A lone aspartate, the only acidic residue at the site, lies on a strand of the target, a HutD-family protein from Kutzneria. The rest of the site combines arginines and an asparagine with small or hydrophobic residues, many of them in loops. The binder is a nanobody (VHH) of 113 residues, numbered sequentially along the chain rather than by an antibody scheme.

Target sequence: MRAGEHRSVPWRNGGGRTREIAVRGAGTDFDWRLSLAEVERDGPFSVFEGHERIITVVRGAGMELTVDGQRHVVRPHEPFRFAGGSRTGCRLLAGPVVNLNVMSRDGAAVSVGVPAELGGGTVAVVVLDGEVSVGGERLGPFDVALLSEEPGTRVVAVSPNPVVAVVRLPSPPAA

Starting nanobody: DVQLVESGGGLVQPGGSLRLSCAASESNFRLNTMAWYRQGPGEQRELVAVIERNGYPSYADSVKGRFTISRDNAKNMVYLLMSNLRPEDTAVYYCNRLFHEPWGQGTQVTVSS

Structure prediction before any mutation:
Amino acid sequence: MRAGEHRSVPWRNGGGRTREIAVRGAGTDFDWRLSLAEVERDGPFSVFEGHERIITVVRGAGMELTVDGQRHVVRPHEPFRFAGGSRTGCRLLAGPVVNLNVMSRDGAAVSVGVPAELGGGTVAVVVLDGEVSVGGERLGPFDVALLSEEPGTRVVAVSPNPVVAVVRLPSPPAA
Amino acid sequence: DVQLVESGGGLVQPGGSLRLSCAASESNFRLNTMAWYRQGPGEQRELVAVIERNGYPSYADSVKGRFTISRDNAKNMVYLLMSNLRPEDTAVYYCNRLFHEPWGQGTQVTVSS
């Protein structure tokens, strides 16, 4: 990813079940993957051996995940980390959800909160509610700004009380 | 703190309609996802419908297509329009912020011929 580059990936309605926002690597051997996915019914999730998964409910009432036989209630805007290789089933609490999915080999993090200064490294900003400005570009719900190597970039509120997810993504390995 | 007052319940015949209201006293109400729950006789409280602060609704399968949740953020009100009511919809209905306590008194809905 080029230093100083940032991109916006607008979310569009239209009934997509999964939309890949960004990926580093190819095929099943990727370093990290960022996506938004609709879950319309109960059922198993795909297995991603060798990756950690962080799932955040960004629309809907939430879900209960059973991860290797253990039940966890995943509430909206509360990121949940688990092994991508785990056998995982989903039970919707009240209708469909939209999930922000972050899969990585190691080192990804998700926080949900108010707009703030981002710092450096590879960062994705996902708008969950309201409007913000990142690098002079306005973003609304489910728009994404992907930033690299650009310390000091701010997420600035444009509407009252916006909510964003900040995704920190691992740097490429040296080689 | 959010104070919650549910109203609009009553006795109705199968196939009938009711509109429940939820009044909140806190001005920050409009910043929260709001929900309607219900608890039938001898049952656990279950989530029925959710409305996000921007107005996006979600529904349990048992009520989808029959119930409509809405909100008026200027008045700190949440509503549940219940249509085509069935005897199994009989319950005490509660409004709250999603996944929050404590609960209000609730409002009784009874569907019986």

All structures and outcomes here are computed, not measured, with changes in binding read from how a structure predictor rates each interface.

In the starting model, the nanobody's CDR2 spans much of the site. Its Arg53 forms a salt bridge with that aspartate, target Asp129, while Val50, Glu52 and Tyr56 meet the target stretch from Arg59 to Ala61. In CDR3, Leu98 and Phe99 cover a largely hydrophobic patch around target Pro76. Leu31 of CDR1 rests on target Asn161, and framework Leu47 on target Leu93 and Ala94. Each design is made from, and compared with, the best one so far, called the incumbent.

The first design makes two swaps in CDR2, N54V and Y59W. Asn54 only grazes target Asp129, and Tyr59 shares a backbone hydrogen bond with target Gly95. Predicted affinity falls sharply, and the nanobody has no reliable placement on the target. A backbone bond could in principle survive either swap, so the cause may be the bulk of tryptophan or a loop shape that suits asparagine better than branched valine.

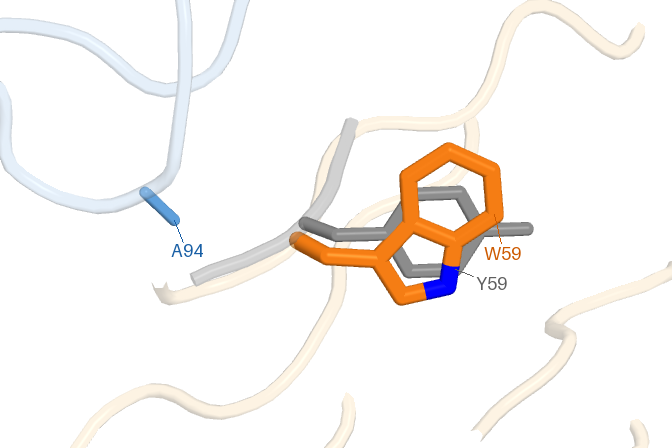
Y59W beside target Ala94, with the old side chain in gray, the new one in orange and the target in blue, as in the other close-ups. In every panel, a dashed line is a polar contact in that particular model; the discussion ignores those that don't recur across predictions.

E52D and R53F alter neighbors in the same loop. Glu52 hydrogen bonds to the backbone of target Gly60, while Arg53 pairs with target Asp129, lies against target Asn161 and bonds to its backbone. The combination is computed to be strongly unfavorable, and the binding mode becomes uncertain. Aspartate has less reach than glutamate, and phenylalanine offers neither charge nor a side-chain hydrogen bond, so either could be responsible.

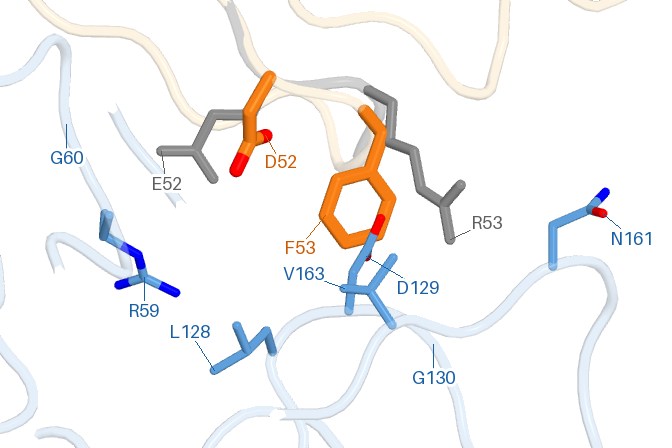
E52D and R53F laid onto the incumbent's pose, near target Arg59, Gly60, Asp129 and Asn161.

Another design couples E52G with F99Q, changing both the partner of target Gly60 and the CDR3 ring that sits against target Val73, Arg75, Pro76 and Leu93. It is far inferior by the score, with no dependable pose. Glycine removes a hydrogen-bonding side chain and glutamine brings a polar amide to a greasy patch, both plausible costs.

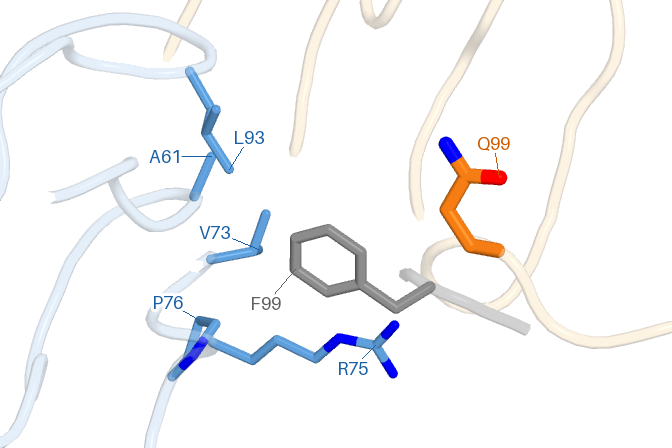
F99Q laid onto the incumbent's pose, among target Ala61, Val73, Arg75, Pro76 and Leu93.

Y56D, made alone, replaces the CDR2 ring that lies against target Arg59 with an acid. This swap is expected to reduce affinity greatly, and no trustworthy complex emerges. Although aspartate complements arginine in charge, it is short and presents little surface. The inference is that broad contact with Arg59 matters more at this position than an opposite charge.

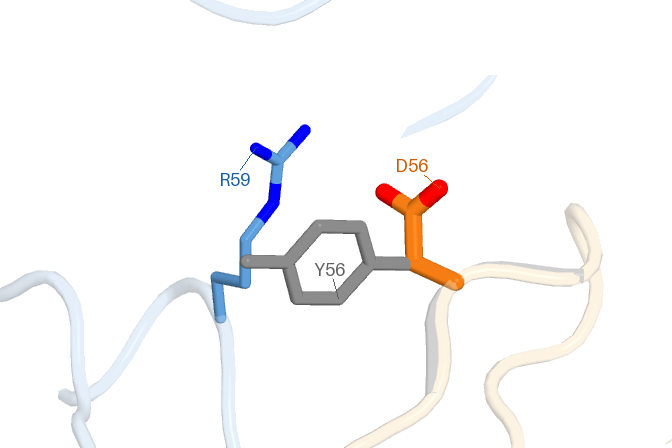
Y56D laid onto the incumbent's pose, next to target Arg59.

V50I enlarges a CDR2 side chain that touches target Ala61, and the accompanying R53N replaces the partner of target Asp129. Predicted affinity is much lower, and the model cannot settle on an arrangement. Asparagine is too short and lacks the charge to reproduce the salt bridge, while isoleucine may crowd Ala61. The two effects cannot be separated.

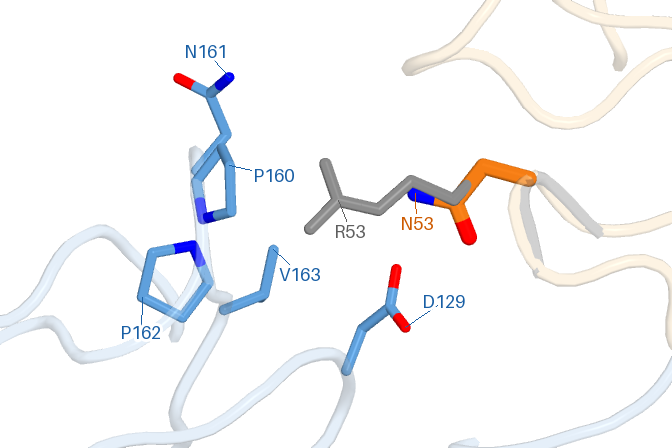
R53N laid onto the incumbent's pose, facing target Asp129, Asn161 and Val163.

Y56R and F99W change the ring on target Arg59 and the ring on the Pro76 patch together. Predicted affinity stays about level. Trp99 keeps the contacts of phenylalanine and adds a hydrogen bond to the backbone of target Ala61. Arg56, however, brings a like charge close to target Arg59, as binder Asp61 now does to target Asp42. The binder also loses the contact of Leu31 with target Asn161 and the bonds from Glu52 and Arg53 to the target backbone. Gains and losses may cancel, and the starting design remains the incumbent.

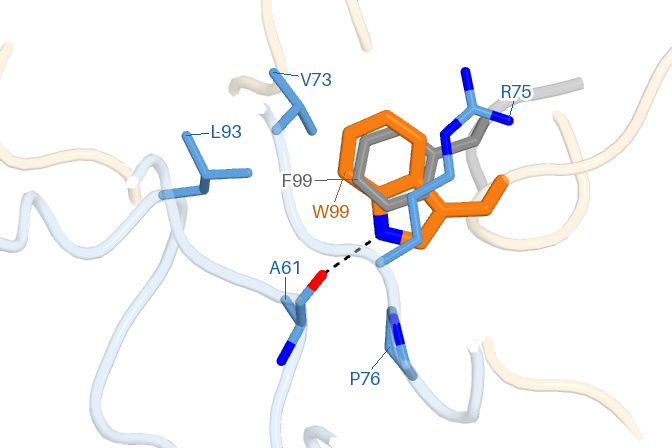
F99W with target Ala61, Val73, Arg75, Pro76 and Leu93.

At the far end of CDR2 come S58T and Y59H. Ser58 lightly brushes target Gly60, Ala61, Ala94 and Pro96, and Tyr59 makes its backbone bond to target Gly95. The pair proves heavily unfavorable in the computation, leaving the pose unresolved. The earlier contacts do not explain so large an effect, although an added methyl group or a smaller ring could disturb the close approach of the two backbones.

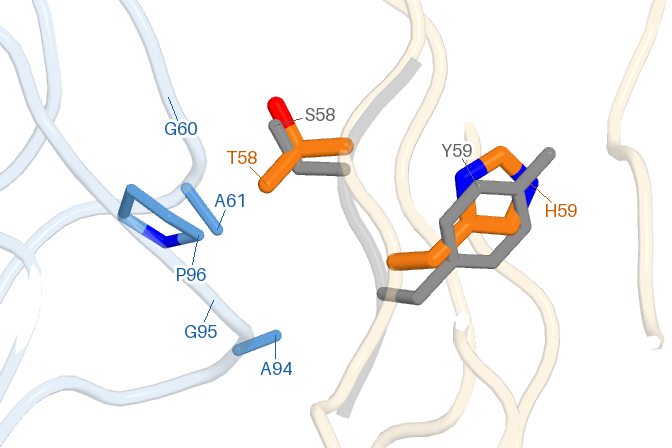
S58T and Y59H near target Gly60, Ala61, Ala94, Gly95 and Pro96.

The next design combines L31R, at the CDR1 residue resting on target Asn161, with F99Y, at the ring on target Val73, Arg75, Pro76 and Leu93. Predicted affinity rises markedly, and this becomes the incumbent. Arg31 makes only glancing contact with Asn161. Tyr99 stays on Arg75 and Pro76 and gains a hydrogen bond to the backbone of target Ala61. A ring with a polar tip seems suited to a hydrophobic patch edged by exposed backbone, but the gain belongs to the two swaps jointly.

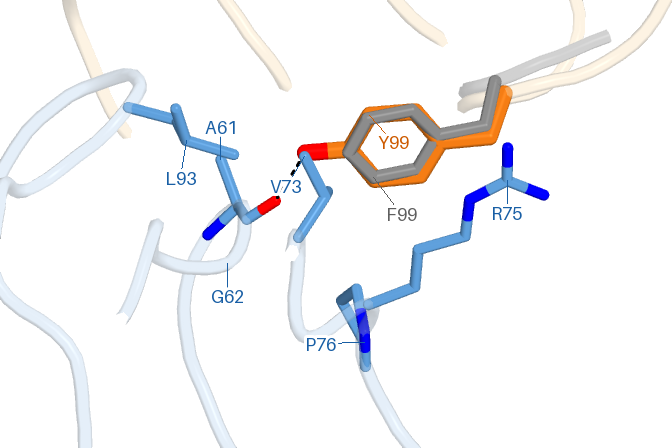
F99Y with target Ala61, Gly62, Val73, Arg75, Pro76 and Leu93.

R53G and Y99F then remove the side chain that engages target Asp129 and Asn161, along with the hydroxyl near target Ala61. The result is inferior by the score. Gly53 has no persistent contact with the target, and Phe99 returns to its original packing without the Ala61 bond. Both polar losses could contribute. The decline is less severe than in the earlier designs lacking Arg53, so the salt bridge appears helpful without being an absolute condition for a modelled complex.

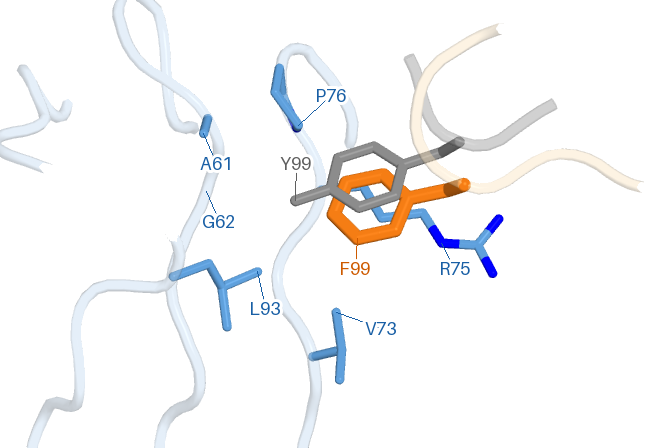
Y99F with target Ala61, Gly62, Val73, Arg75, Pro76 and Leu93.

V50A, a single swap, trims the side chain touching target Ala61. It is expected to enhance affinity and is carried forward. Ala50 itself scarcely reaches Ala61, but Tyr99 now packs against that residue. The smaller side chain probably lets the target loop settle closer to the CDR3 ring, a reading consistent with the poor showing of the design containing Ile50.

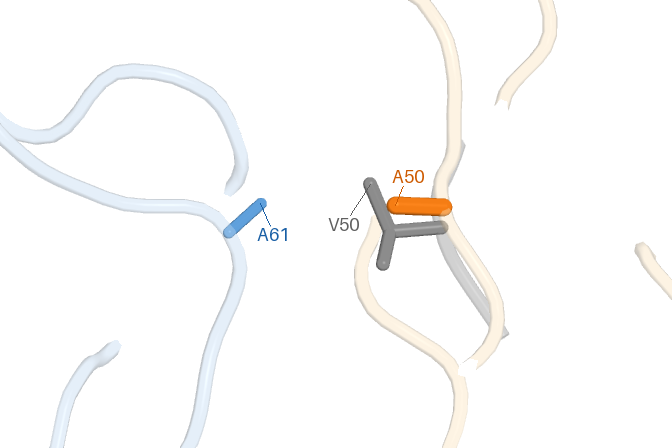
V50A opposite target Ala61.

E101D shortens a CDR3 acid that has no lasting contact with the target. Predicted affinity is essentially unchanged, and the incumbent stands. Asp101 is just as detached, as might be anticipated for a conservative swap outside the interface. A backbone bond that the incumbent's Tyr59 makes to target Ala94 disappears at no evident cost.

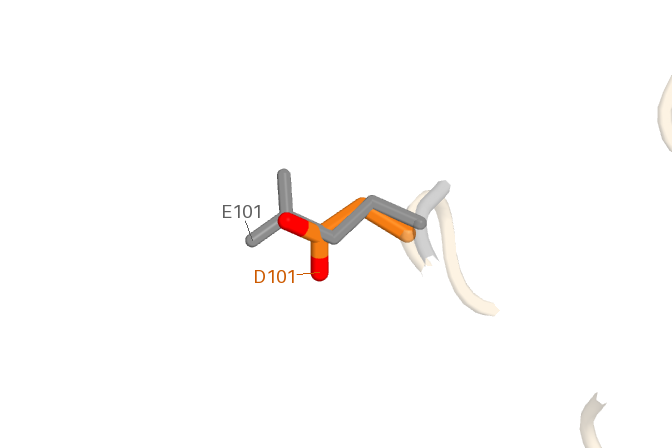
E101D, with no target residue near enough to be drawn.

N32I changes a CDR1 residue that makes no steady target contact, and L98V shortens the CDR3 residue lying on target Ala61 and Pro76. Predicted affinity is higher, and both swaps enter the incumbent. Ile32 remains clear of the target, while Val98 packs on Arg75 and Pro76 and forms a backbone hydrogen bond to Arg75. Binder Thr33, Ala50 and Glu52 gain packing on target Pro76, Ala61 and Arg59, respectively. In exchange, Leu47 and Tyr59 lose their contacts with target Ala94, and Tyr99 its bond to target Ala61, which is evidently dispensable here. The shorter valine may allow a closer seating, though an indirect effect of Ile32 cannot be excluded.

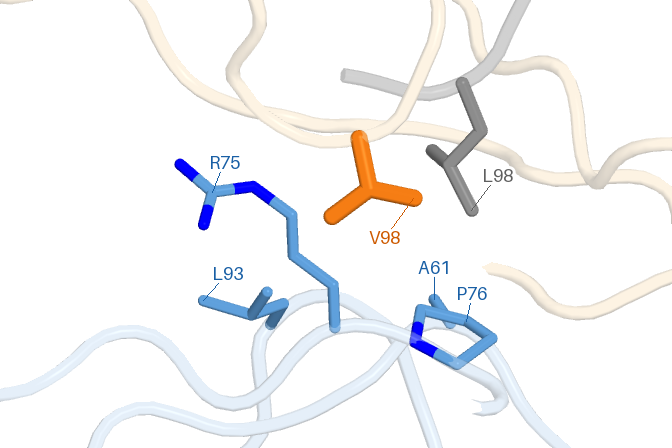
L98V with target Ala61, Arg75, Pro76 and Leu93.

R31Q replaces an arginine that, in the current incumbent, both touches target Asn161 and hydrogen bonds to it. The design is roughly equal by the score and is not adopted. Gln31 makes no sustained target contact, so the interaction with Asn161 from this position seems to add little. This hints that Tyr99 mattered more in the earlier joint gain, although the background has since changed.

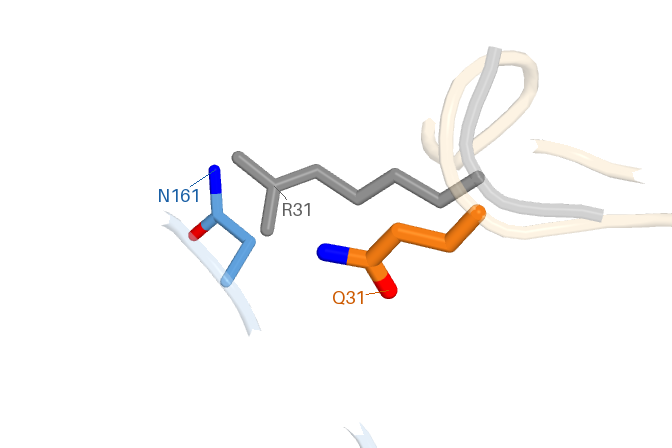
R31Q beside target Asn161.

A50K and R53Q place a long, charged side chain where alanine meets target Ala61, and a neutral one where arginine packs on target Asp129 and Val163 and bonds to Asp129 and Asn161. Predicted affinity falls steeply, and no convincing pose remains. Lysine probably fits poorly in a space that favors alanine over valine, and glutamine cannot form the salt bridge. Their separate shares are unknown.

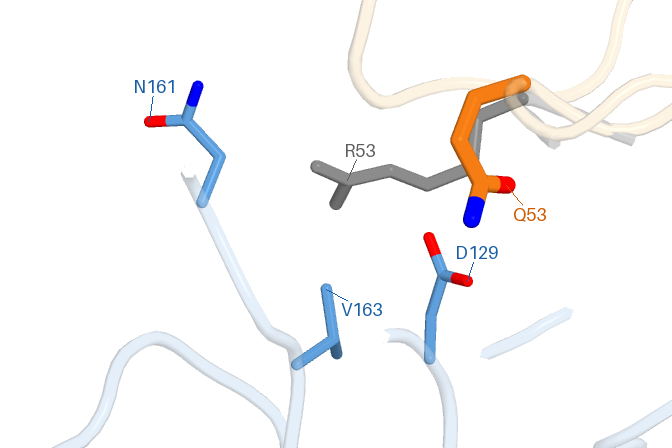
R53Q laid onto the incumbent's pose, facing target Asp129, Asn161 and Val163.

Y56L exchanges the ring on target Arg59 for an aliphatic side chain. The swap is computed to be unfavorable. Leu56 still packs on Arg59, but binder Arg53 loses its contact with target Val163. Leucine seems to preserve more of tyrosine's role than aspartate does, while lacking a flat face to lay against the arginine. Arg56, also long and planar at its tip, is tolerated in the company of Trp99, but is never tested alone.

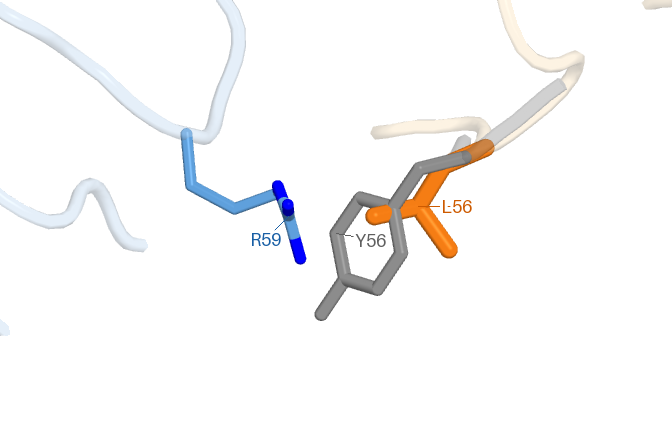
Y56L next to target Arg59.

The best design overall is therefore the one produced by N32I and L98V, which also carries L31R, V50A and F99Y. It is far superior to the start by the score, and its interface is predicted with confidence.

Final nanobody: DVQLVESGGGLVQPGGSLRLSCAASESNFRRITMAWYRQGPGEQRELVAAIERNGYPSYADSVKGRFTISRDNAKNMVYLLMSNLRPEDTAVYYCNRVYHEPWGQGTQVTVSS

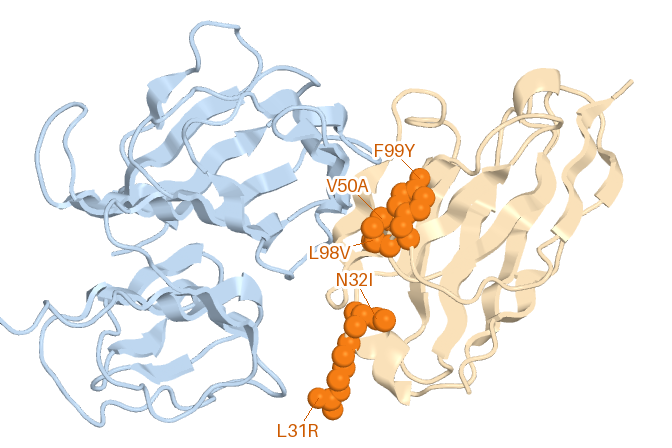
The final complex, with the target in pale blue, the nanobody in pale orange and the side chains that differ from the start as orange spheres.

Against this target, the predictions favor a CDR2 that retains its polar and aromatic contacts. Arg53 supplies the long, positive side chain for target Asp129 and the backbone of Asn161. Glu52 reaches the backbone of target Gly60 and, in the final model, forms a salt bridge with target Arg59, against which Tyr56 lays its ring. Tyr59 holds a backbone bond to target Gly95. The evidence is most direct for Tyr56, since the others are changed only in pairs.

Around target Ala61 and Pro76, the predictions favor compact side chains beside an aromatic one: alanine at binder position 50, valine at 98 (tested only with Ile32), and tyrosine at 99, which finally covers target Val73 and Leu93 and makes a backbone bond to Arg75. Binder positions 31 and 101 appear tolerant of the swaps tried there. The changes to avoid, on these computed results, are bulk at 50, a shortened side chain at 52, loss of the charge at 53, aspartate or leucine at 56, a polar amide in place of the ring at 99, and disturbance of the segment around Tyr59.